Tuning an antibody against an HxlR-type helix-turn-helix protein

A phenylalanine at the tip of a helix, just before a short loop, is the landmark of this site on an HTH hxlR-type domain-containing protein from Actinomycetes. Beside it lies a helical surface of acids, small nonpolar residues and arginines.

Target sequence: MSQDSGPTNLGGPRVCPIADALTVVGERWSLLVLRELDFGVHRFSDIQVNTGAPRETLALRLKRLEDAGLIERRQYSARPPRAEYHLTESGRDIAPVLAALRRWGERHVAPVG

Starting antibody Fv: VH: QVQLQESGPGLVAPSQSLSITCTVSGFSLTEYSVNWVRQPPGKGLEWLGMIWAGGNTNYNSALKSRLSISKDNSKSQVFLKMNSLHTDDTARYYCARDYSIGLDYWGQGTTLTVSS VL: DIVLTQSPASLSASVGETVTITCRASGNVRNWLAWYQQKQGKSPQLLVYYASYLEDGVPSRFSGSGSGTQYSLKINSLQPDDFGSYYCQHNYNYPATFGGGTKLEIK

Predicted complex (target, then binder):
Amino acid sequence: MSQDSGPTNLGGPRVCPIADALTVVGERWSLLVLRELDFGVHRFSDIQVNTGAPRETLALRLKRLEDAGLIERRQYSARPPRAEYHLTESGRDIAPVLAALRRWGERHVAPVG
Amino acid sequence: QVQLQESGPGLVAPSQSLSITCTVSGFSLTEYSVNWVRQPPGKGLEWLGMIWAGGNTNYNSALKSRLSISKDNSKSQVFLKMNSLHTDDTARYYCARDYSIGLDYWGQGTTLTVSS
Amino acid sequence: DIVLTQSPASLSASVGETVTITCRASGNVRNWLAWYQQKQGKSPQLLVYYASYLEDGVPSRFSGSGSGTQYSLKINSLQPDDFGSYYCQHNYNYPATFGGGTKLEIK
Repeated sequence: MSQDSGPTNLGGPRVCPIADALTVVGERWSLLVLRELDFGVHRFSDIQVNTGAPRETLALRLKRLEDAGLIERRQYSARPPRAEYHLTESGRDIAPVLAALRRWGERHVAPVG
Repeated sequence: QVQLQESGPGLVAPSQSLSITCTVSGFSLTEYSVNWVRQPPGKGLEWLGMIWAGGNTNYNSALKSRLSISKDNSKSQVFLKMNSLHTDDTARYYCARDYSIGLDYWGQGTTLTVSS
Repeated sequence: DIVLTQSPASLSASVGETVTITCRASGNVRNWLAWYQQKQGKSPQLLVYYASYLEDGVPSRFSGSGSGTQYSLKINSLQPDDFGSYYCQHNYNYPATFGGGTKLEIK
């Protein structure tokens, strides 16, 4: 996967697949959107309520995830036009990462209650 | 402590209906899915169905006309209902927490015997 | 529906040996394959998920591998506590079927 490019010219930031992944999923709310889809929650308004993301920001995150091929938009009503969001096969492959993050959070971060 | 516990009738006559309750503690049904799995005596595991954290359901293709899974998030209970019981439905019935990638916690199971 | 075929159906091995159990899927499950251990009279326990990730608390002598339609569970240096039945399961799509199981007896 990662290329061996030899010595760097400038000693810049480390090149790694984690950094590459964060260009897609590292923005605020992006992983929580993926969590909701992994839970079987597919409608924009339900995703918004469950994540707490501002409406305009959620729309941008969904677009970015869709452009990256991690989610797809499916129309379920023509009158009025209504759509749902679903994980693609690529998007679903984030689930082990979400599981690890959940376990880390359970061990190291107290619930806000 | 994560726990799941199944509670059911034990013995039921053929053609009757089954209702089993899975009571969970240590986690929220709004954050985890729950699966139902059965095991006939001396046989392997058979997946019956699941209810997603978000509330949707999926069922075993061969059994889906007879199965219904529902839940009450506030009571931490998941329900399995099965109609038109046959002697072949004799098995131990488990509920198990779905960690999105696998079934990480299981109940001890409850035995159902379908007999005249 | 995707059918999982496990082999062997039963297996005897001595403490200290290494064994491999296989699971063949009738269609590509894209690593959405888990392994479970069930000791006599007990509930199943998750060992491996996503083909090769070891569940927390599982000894490192267990390992999963494979891709596509062919998956394996390897147990290095068998211990007496390892006897029992082993099941694979996919959740690539639904129904999320189990394999037929492999009974491991330790001598």

All structures are models, and every verdict on binding is calculated from them, not measured. Residues are numbered sequentially along each chain, without an antibody numbering scheme. Each candidate is made from, and compared with, the best design so far, called the parent sequence.

What does heavy-chain p.Glu31Tyr/p.Asp104Glu do? Glu31 in CDR-H1 grazes target Phe39 and Arg102, while Asp104 in CDR-H3 forms a salt bridge with target Arg103.

Prediction: The candidate scores about level with the parent sequence, which stays. Tyr31 rests against target Asn50, and Glu104 pairs with target Arg102 instead. Heavy-chain Tyr32 loses its contacts with target Arg102 and Glu106 and settles on Phe39, so gains and losses may cancel.

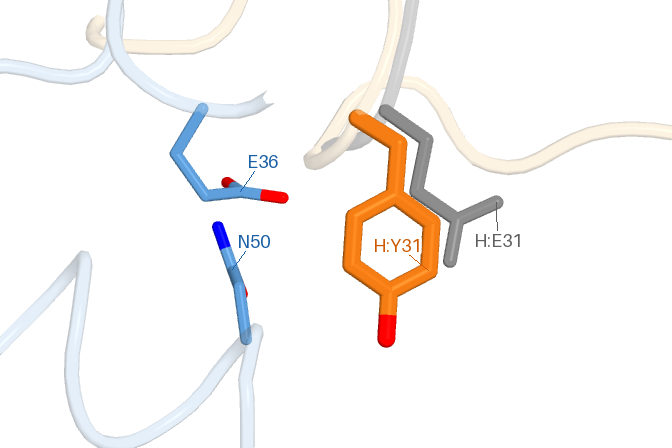
Heavy-chain p.Glu31Tyr near target Glu36 and Asn50, with the old binder overlaid on the new pose, the old side chain gray, the new orange and target residues blue. The close-ups each come from a single predicted structure, whose polar contacts are dashed; the discussion ignores those that don't recur across predictions.

How does heavy-chain p.Thr30Ser/light-chain p.Tyr50Ser fare? Thr30 only brushes target Phe39. Tyr50 in CDR-L2 hydrogen-bonds to target Asp93 and lies against Pro96.

Prediction: Predicted affinity falls sharply, and the pair is dropped. No reliable binding arrangement emerges. Losing the ring over the proline is a plausible cause, though the mutations are not tested separately.

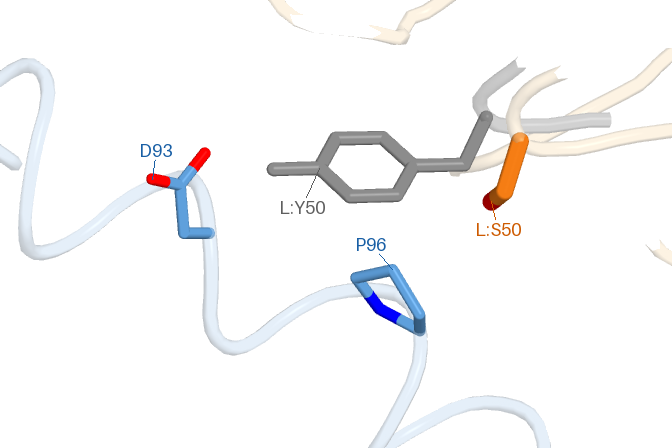
Light-chain p.Tyr50Ser with target Asp93 and Pro96.

What about heavy-chain p.Asp104Thr/light-chain p.Asn93Ser? Asp104 pairs with target Arg103, whereas Asn93 in CDR-L3 has no lasting target contact.

Prediction: This is a poorer predicted binder and is set aside. Its placement is uncertain, but threonine cannot supply the charge for a salt bridge, which may explain the decline.

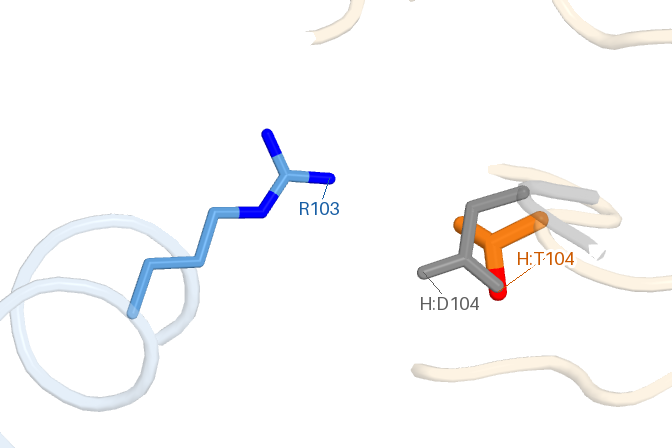
Heavy-chain p.Asp104Thr with target Arg103.

Does heavy-chain p.Glu31Asp matter? The glutamate sits at the fringe of target Phe39 and Arg102.

Prediction: Predicted affinity is essentially unchanged, and the parent sequence stays. The shorter acid skims the same residues, so neither acid appears to engage the arginine usefully.

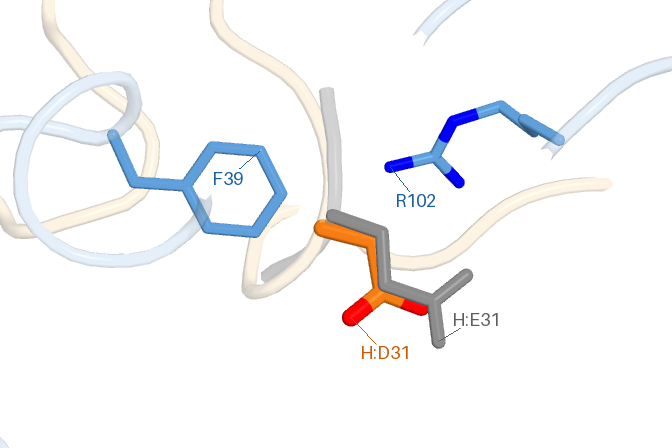
Heavy-chain p.Glu31Asp with target Phe39 and Arg102.

What follows from heavy-chain p.Tyr99Trp/p.Ser100Tyr in CDR-H3? Tyr99 nestles against target Ala99, Arg102 and Arg103, hydrogen-bonding to the last. Ser100 hydrogen-bonds to target Asp38.

Prediction: The candidate underperforms in silico and is not kept. The model finds no dependable fit, perhaps because enlarging both neighbors crowds a loop already close to the target.

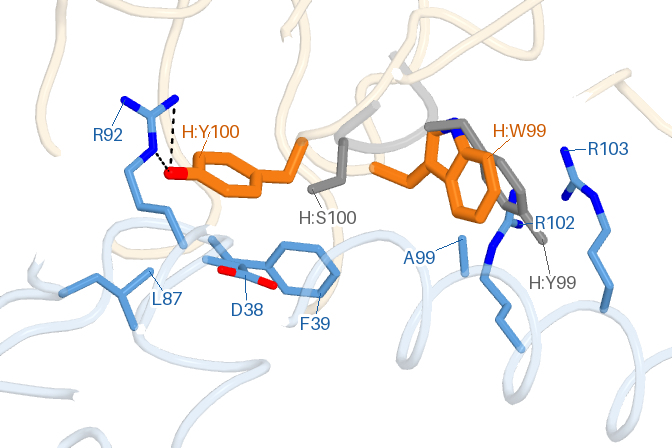
Heavy-chain p.Tyr99Trp/p.Ser100Tyr with target residues including Asp38, Phe39, Ala99, Arg102 and Arg103.

How does heavy-chain p.Ser33Gln/light-chain p.Trp32Phe compare? Ser33 in CDR-H1 makes no consistent target contact, and Trp32 in CDR-L1 leans on target Arg92 and Ala95.

Prediction: It scores above the parent sequence and replaces it. Gln33 just reaches target Asp38 and Phe39, while Phe32 preserves the tryptophan's packing with a smaller ring. Either the added reach or the trimmer ring could be responsible.

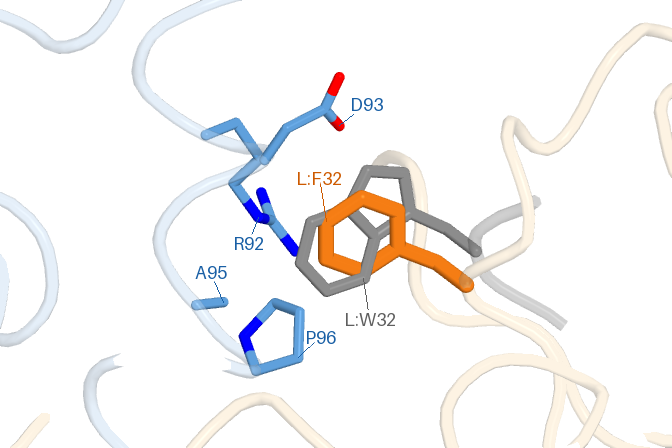
Light-chain p.Trp32Phe with target Arg92, Asp93, Ala95 and Pro96.

What happens with heavy-chain p.Ile101Phe/light-chain p.Phe32His? Ile101 in CDR-H3 covers target Ala95, Pro96 and Ala99, and Phe32 meets target Arg92 and Ala95.

Prediction: The pair is expected to hurt badly and is discarded. The complex cannot be placed with confidence. Extra bulk at one position, or added polarity at the other, may spoil the fit around target Ala95.

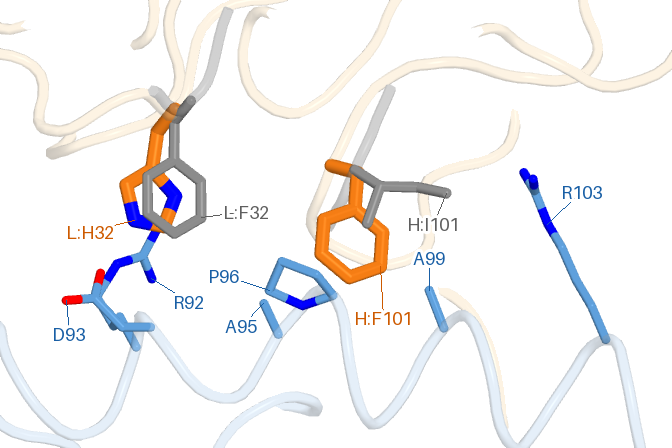
Heavy-chain p.Ile101Phe/light-chain p.Phe32His with target residues including Arg92, Ala95, Pro96 and Ala99.

And light-chain p.Phe32Asp alone? The ring it replaces lies against target Arg92 and Ala95.

Prediction: The candidate scores far below the parent sequence, which stands. No trustworthy arrangement appears. Although an acid might seem to suit an arginine, this spot probably needs a broad nonpolar face, and nearby target Asp93 could repel the new charge.

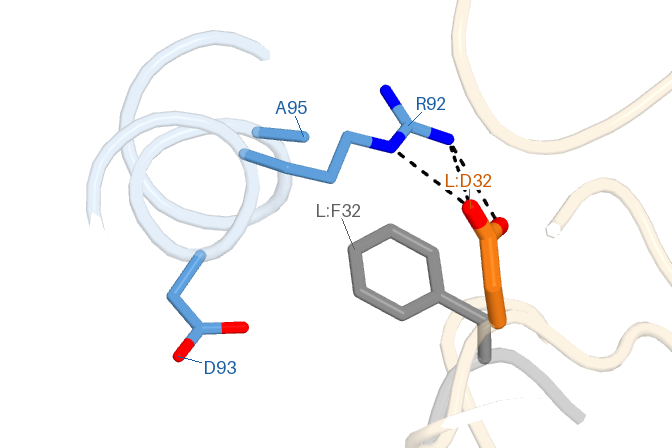
Light-chain p.Phe32Asp with target Arg92, Asp93 and Ala95.

What does heavy-chain p.Glu31Ile bring? Glu31 still makes only glancing contact with target Phe39 and Arg102.

Prediction: Predicted affinity rises greatly, and this becomes the parent sequence. Ile31 packs against target Phe39, and its backbone hydrogen-bonds to target Arg102. Since any residue offers a backbone, the side chain may help indirectly by seating the loop better.

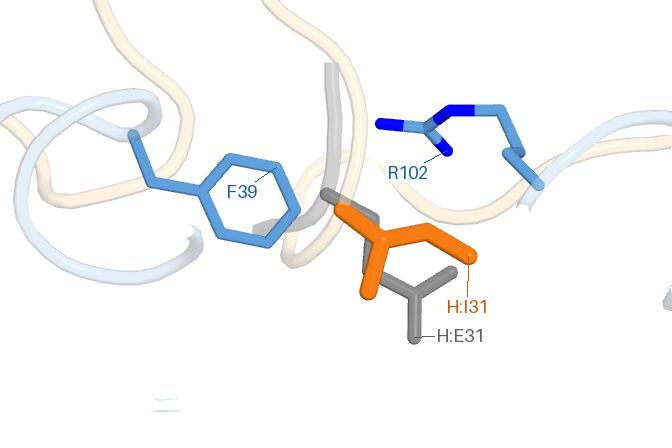
Heavy-chain p.Glu31Ile with target Phe39 and Arg102.

Where does heavy-chain p.Ser100Asn/light-chain p.Tyr92Ile lead? Ser100 hydrogen-bonds to target Asp38, and Tyr92 in CDR-L3 to target Glu89.

Prediction: It is a much poorer predicted binder and is left behind. Asn100 bonds to both the side chain and backbone of target Asp38 and presses on Phe39, but Ile92 loses touch with the target. Heavy-chain Ile31 also gives up its bond to target Arg102, and heavy-chain Arg97 approaches that like charge. These costs apparently outweigh the asparagine's new contacts.

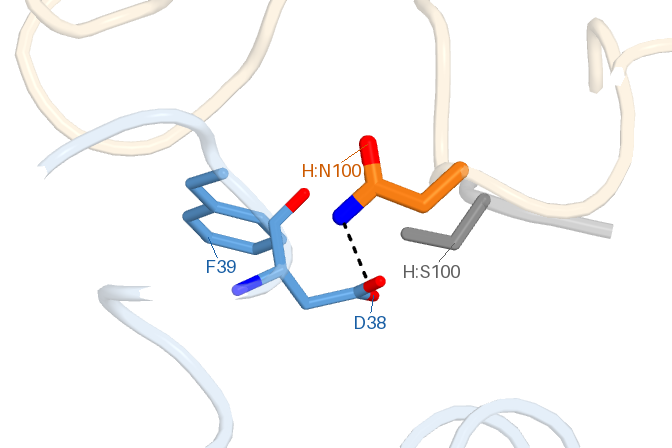
Heavy-chain p.Ser100Asn with target Asp38 and Phe39.

What is the effect of light-chain p.Arg30Ala/p.Tyr50Ile? Arg30 in CDR-L1 lies along target Glu89 and forms a salt bridge with it, while Tyr50 rests on target Pro96.

Prediction: The candidate underperforms heavily in silico and goes no further. Its binding geometry is unresolved. Removing the positive charge, the flat ring or both could loosen the light chain's hold.

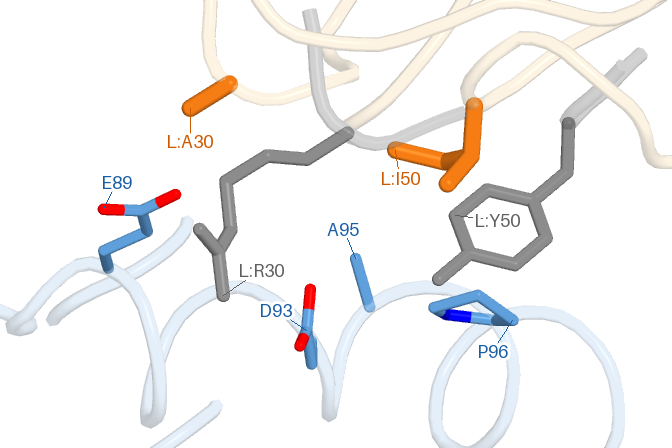
Light-chain p.Arg30Ala/p.Tyr50Ile with target Glu89, Asp93, Ala95 and Pro96.

Does heavy-chain p.Thr30Asn make a difference? This CDR-H1 threonine scarcely reaches target Phe39.

Prediction: The candidate scores on a par with the parent sequence, which is retained. Asn30 is just as peripheral, suggesting that this position contributes little.

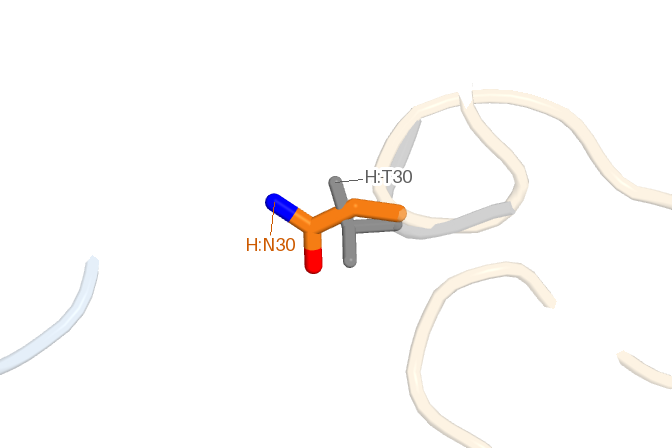
Heavy-chain p.Thr30Asn, with no target residue close enough to draw.

How about heavy-chain p.Asn56Gln/p.Ser100Tyr? Asn56 in CDR-H2 hydrogen-bonds to the backbone of target Gly40, and Ser100 to target Asp38.

Prediction: Predicted affinity falls steeply, so neither mutation is kept. The model offers no convincing complex. Tyrosine may be too large for the serine's place, or the longer amide may overshoot the glycine.

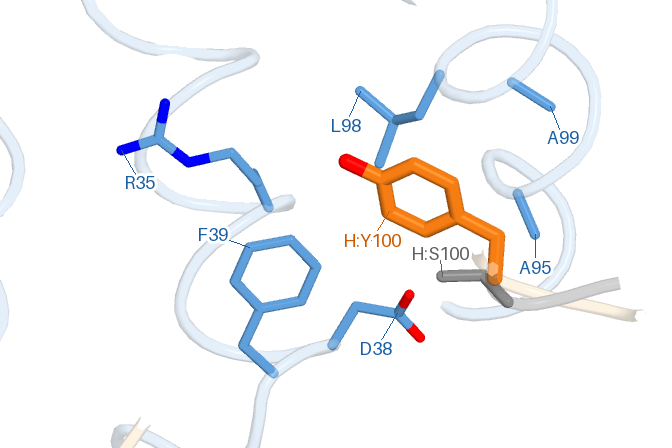
Heavy-chain p.Ser100Tyr with target residues including Arg35, Asp38, Phe39 and Leu98.

What comes of heavy-chain p.Trp52His? This CDR-H2 tryptophan spans target Asp38, Phe39 and Gly40.

Prediction: The mutation is expected to hurt and is not adopted. His52 still meets target Phe39 and Gly40 but no longer Asp38, and light-chain Arg30 stops packing against target Glu89. The smaller, more polar ring probably covers the helix tip less well.

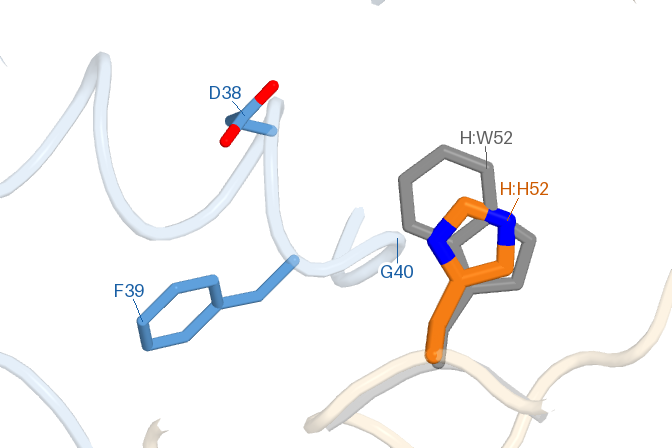
Heavy-chain p.Trp52His with target Asp38, Phe39 and Gly40.

How does heavy-chain p.Ile31Leu/light-chain p.Asn91Asp do? Ile31 touches target Phe39 and bonds through its backbone to Arg102. Asn91 in CDR-L3 makes a backbone hydrogen bond with target Arg92.

Prediction: The pair scores far below the parent sequence and is passed over. Asp91 keeps its backbone bond, but Leu31 only grazes target Phe39 and loses the bond to Arg102. Heavy-chain Ile101 also leaves target Pro96. A shifted loop or a poorly accommodated new charge could be responsible.

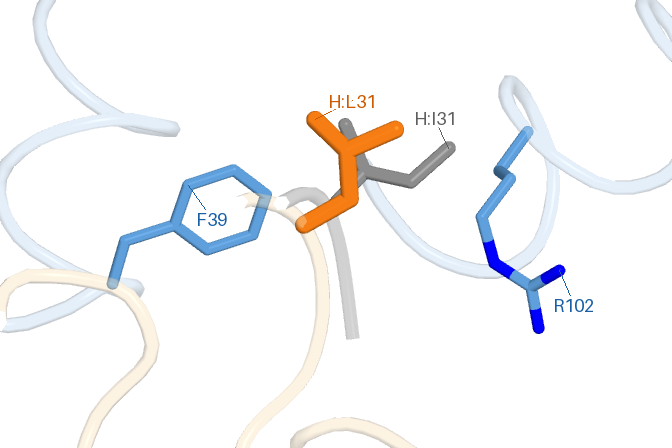
Heavy-chain p.Ile31Leu with target Phe39 and Arg102.

What if the mutation is heavy-chain p.Ile31Asn? Again, the isoleucine provides packing on target Phe39 and a backbone bond to Arg102.

Prediction: Predicted affinity holds about steady, and Ile31 stays. Asn31 gives up the packing yet retains the bond. That bond, not seen with glutamate, aspartate, tyrosine or leucine here, may therefore matter more than nonpolar contact.

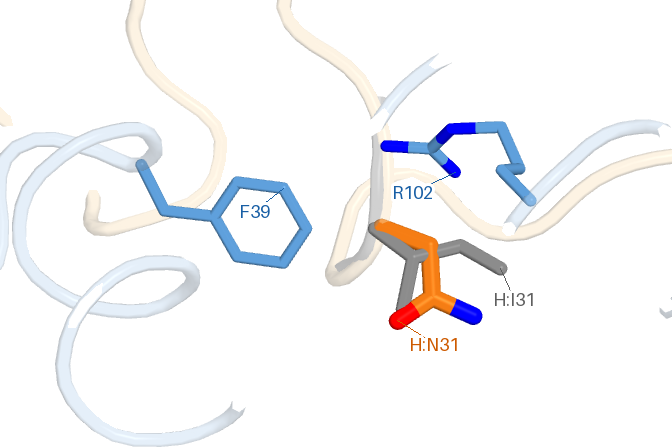
Heavy-chain p.Ile31Asn with target Phe39 and Arg102.

What does heavy-chain p.Ala53Val/p.Tyr99Phe change? Ala53 in CDR-H2 touches target Phe39, and Tyr99 now lies against target Ala99 and Arg103 without a hydrogen bond.

Prediction: The candidate outperforms the parent sequence in silico and is carried forward. Val53 keeps the packing and adds a backbone-to-backbone hydrogen bond with target Phe39, while Phe99 matches the tyrosine's contacts. Heavy-chain Ile31 stops packing on target Phe39, as does heavy-chain Trp52 on Asp38. A snugger CDR-H2 or shedding an unused hydroxyl could explain the gain.

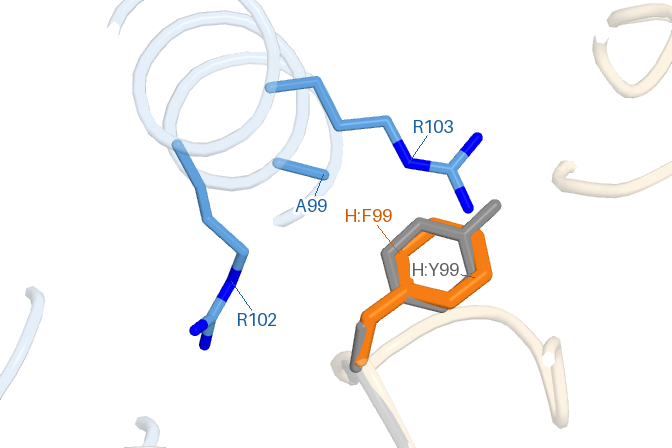
Heavy-chain p.Tyr99Phe with target Ala99, Arg102 and Arg103.

That candidate is the best design overall, a far better predicted binder than the start, with a confidently modeled interface. It carries heavy-chain p.Glu31Ile/p.Ser33Gln/p.Ala53Val/p.Tyr99Phe and light-chain p.Trp32Phe.

Final antibody Fv: VH: QVQLQESGPGLVAPSQSLSITCTVSGFSLTIYQVNWVRQPPGKGLEWLGMIWVGGNTNYNSALKSRLSISKDNSKSQVFLKMNSLHTDDTARYYCARDFSIGLDYWGQGTTLTVSS VL: DIVLTQSPASLSASVGETVTITCRASGNVRNFLAWYQQKQGKSPQLLVYYASYLEDGVPSRFSGSGSGTQYSLKINSLQPDDFGSYYCQHNYNYPATFGGGTKLEIK

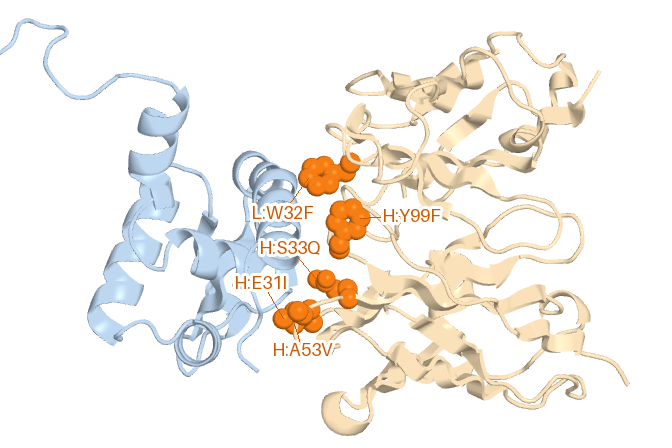
The final complex, with the target pale blue, the binder pale orange and side chains that differ from the start as orange spheres.

What, then, does this target want? Around target Asp38, Phe39 and Gly40, the predictions favor a broad ring at heavy-chain 52, a compact nonpolar residue at 53 and a small hydrogen-bonding serine at 100. Heavy-chain Gln33, Val53, Gly54 and Asn56 bond to the target backbone there. Heavy-chain 31 does best as isoleucine or asparagine, with its backbone bonded to target Arg102, beside heavy-chain Tyr32, which reaches target Glu106.

Along the helical face, they favor nonpolar cover: aromatic rings at light-chain 32 over target Arg92 and Ala95, at light-chain 50 over Pro96 and at heavy-chain 99 over Ala99 and Arg103, with heavy-chain Ile101 on Pro96 and Ala99. Opposite charges flank this patch. Light-chain Arg30 meets target Glu89 and Asp93, heavy-chain Asp104 and light-chain Glu55 meet target Arg103, and light-chain Asp56 meets target Arg107. Light-chain Asn91 and Tyr92 add hydrogen bonds to target Arg92 and Glu89, respectively.

The predictions argue most directly against an acid at light-chain 32 and histidine at heavy-chain 52. Less certainly, because the mutations come in pairs, they discourage enlarging heavy-chain 99 through 101, removing the rings at light-chain 50 and 92, and neutralizing light-chain Arg30 or heavy-chain Asp104.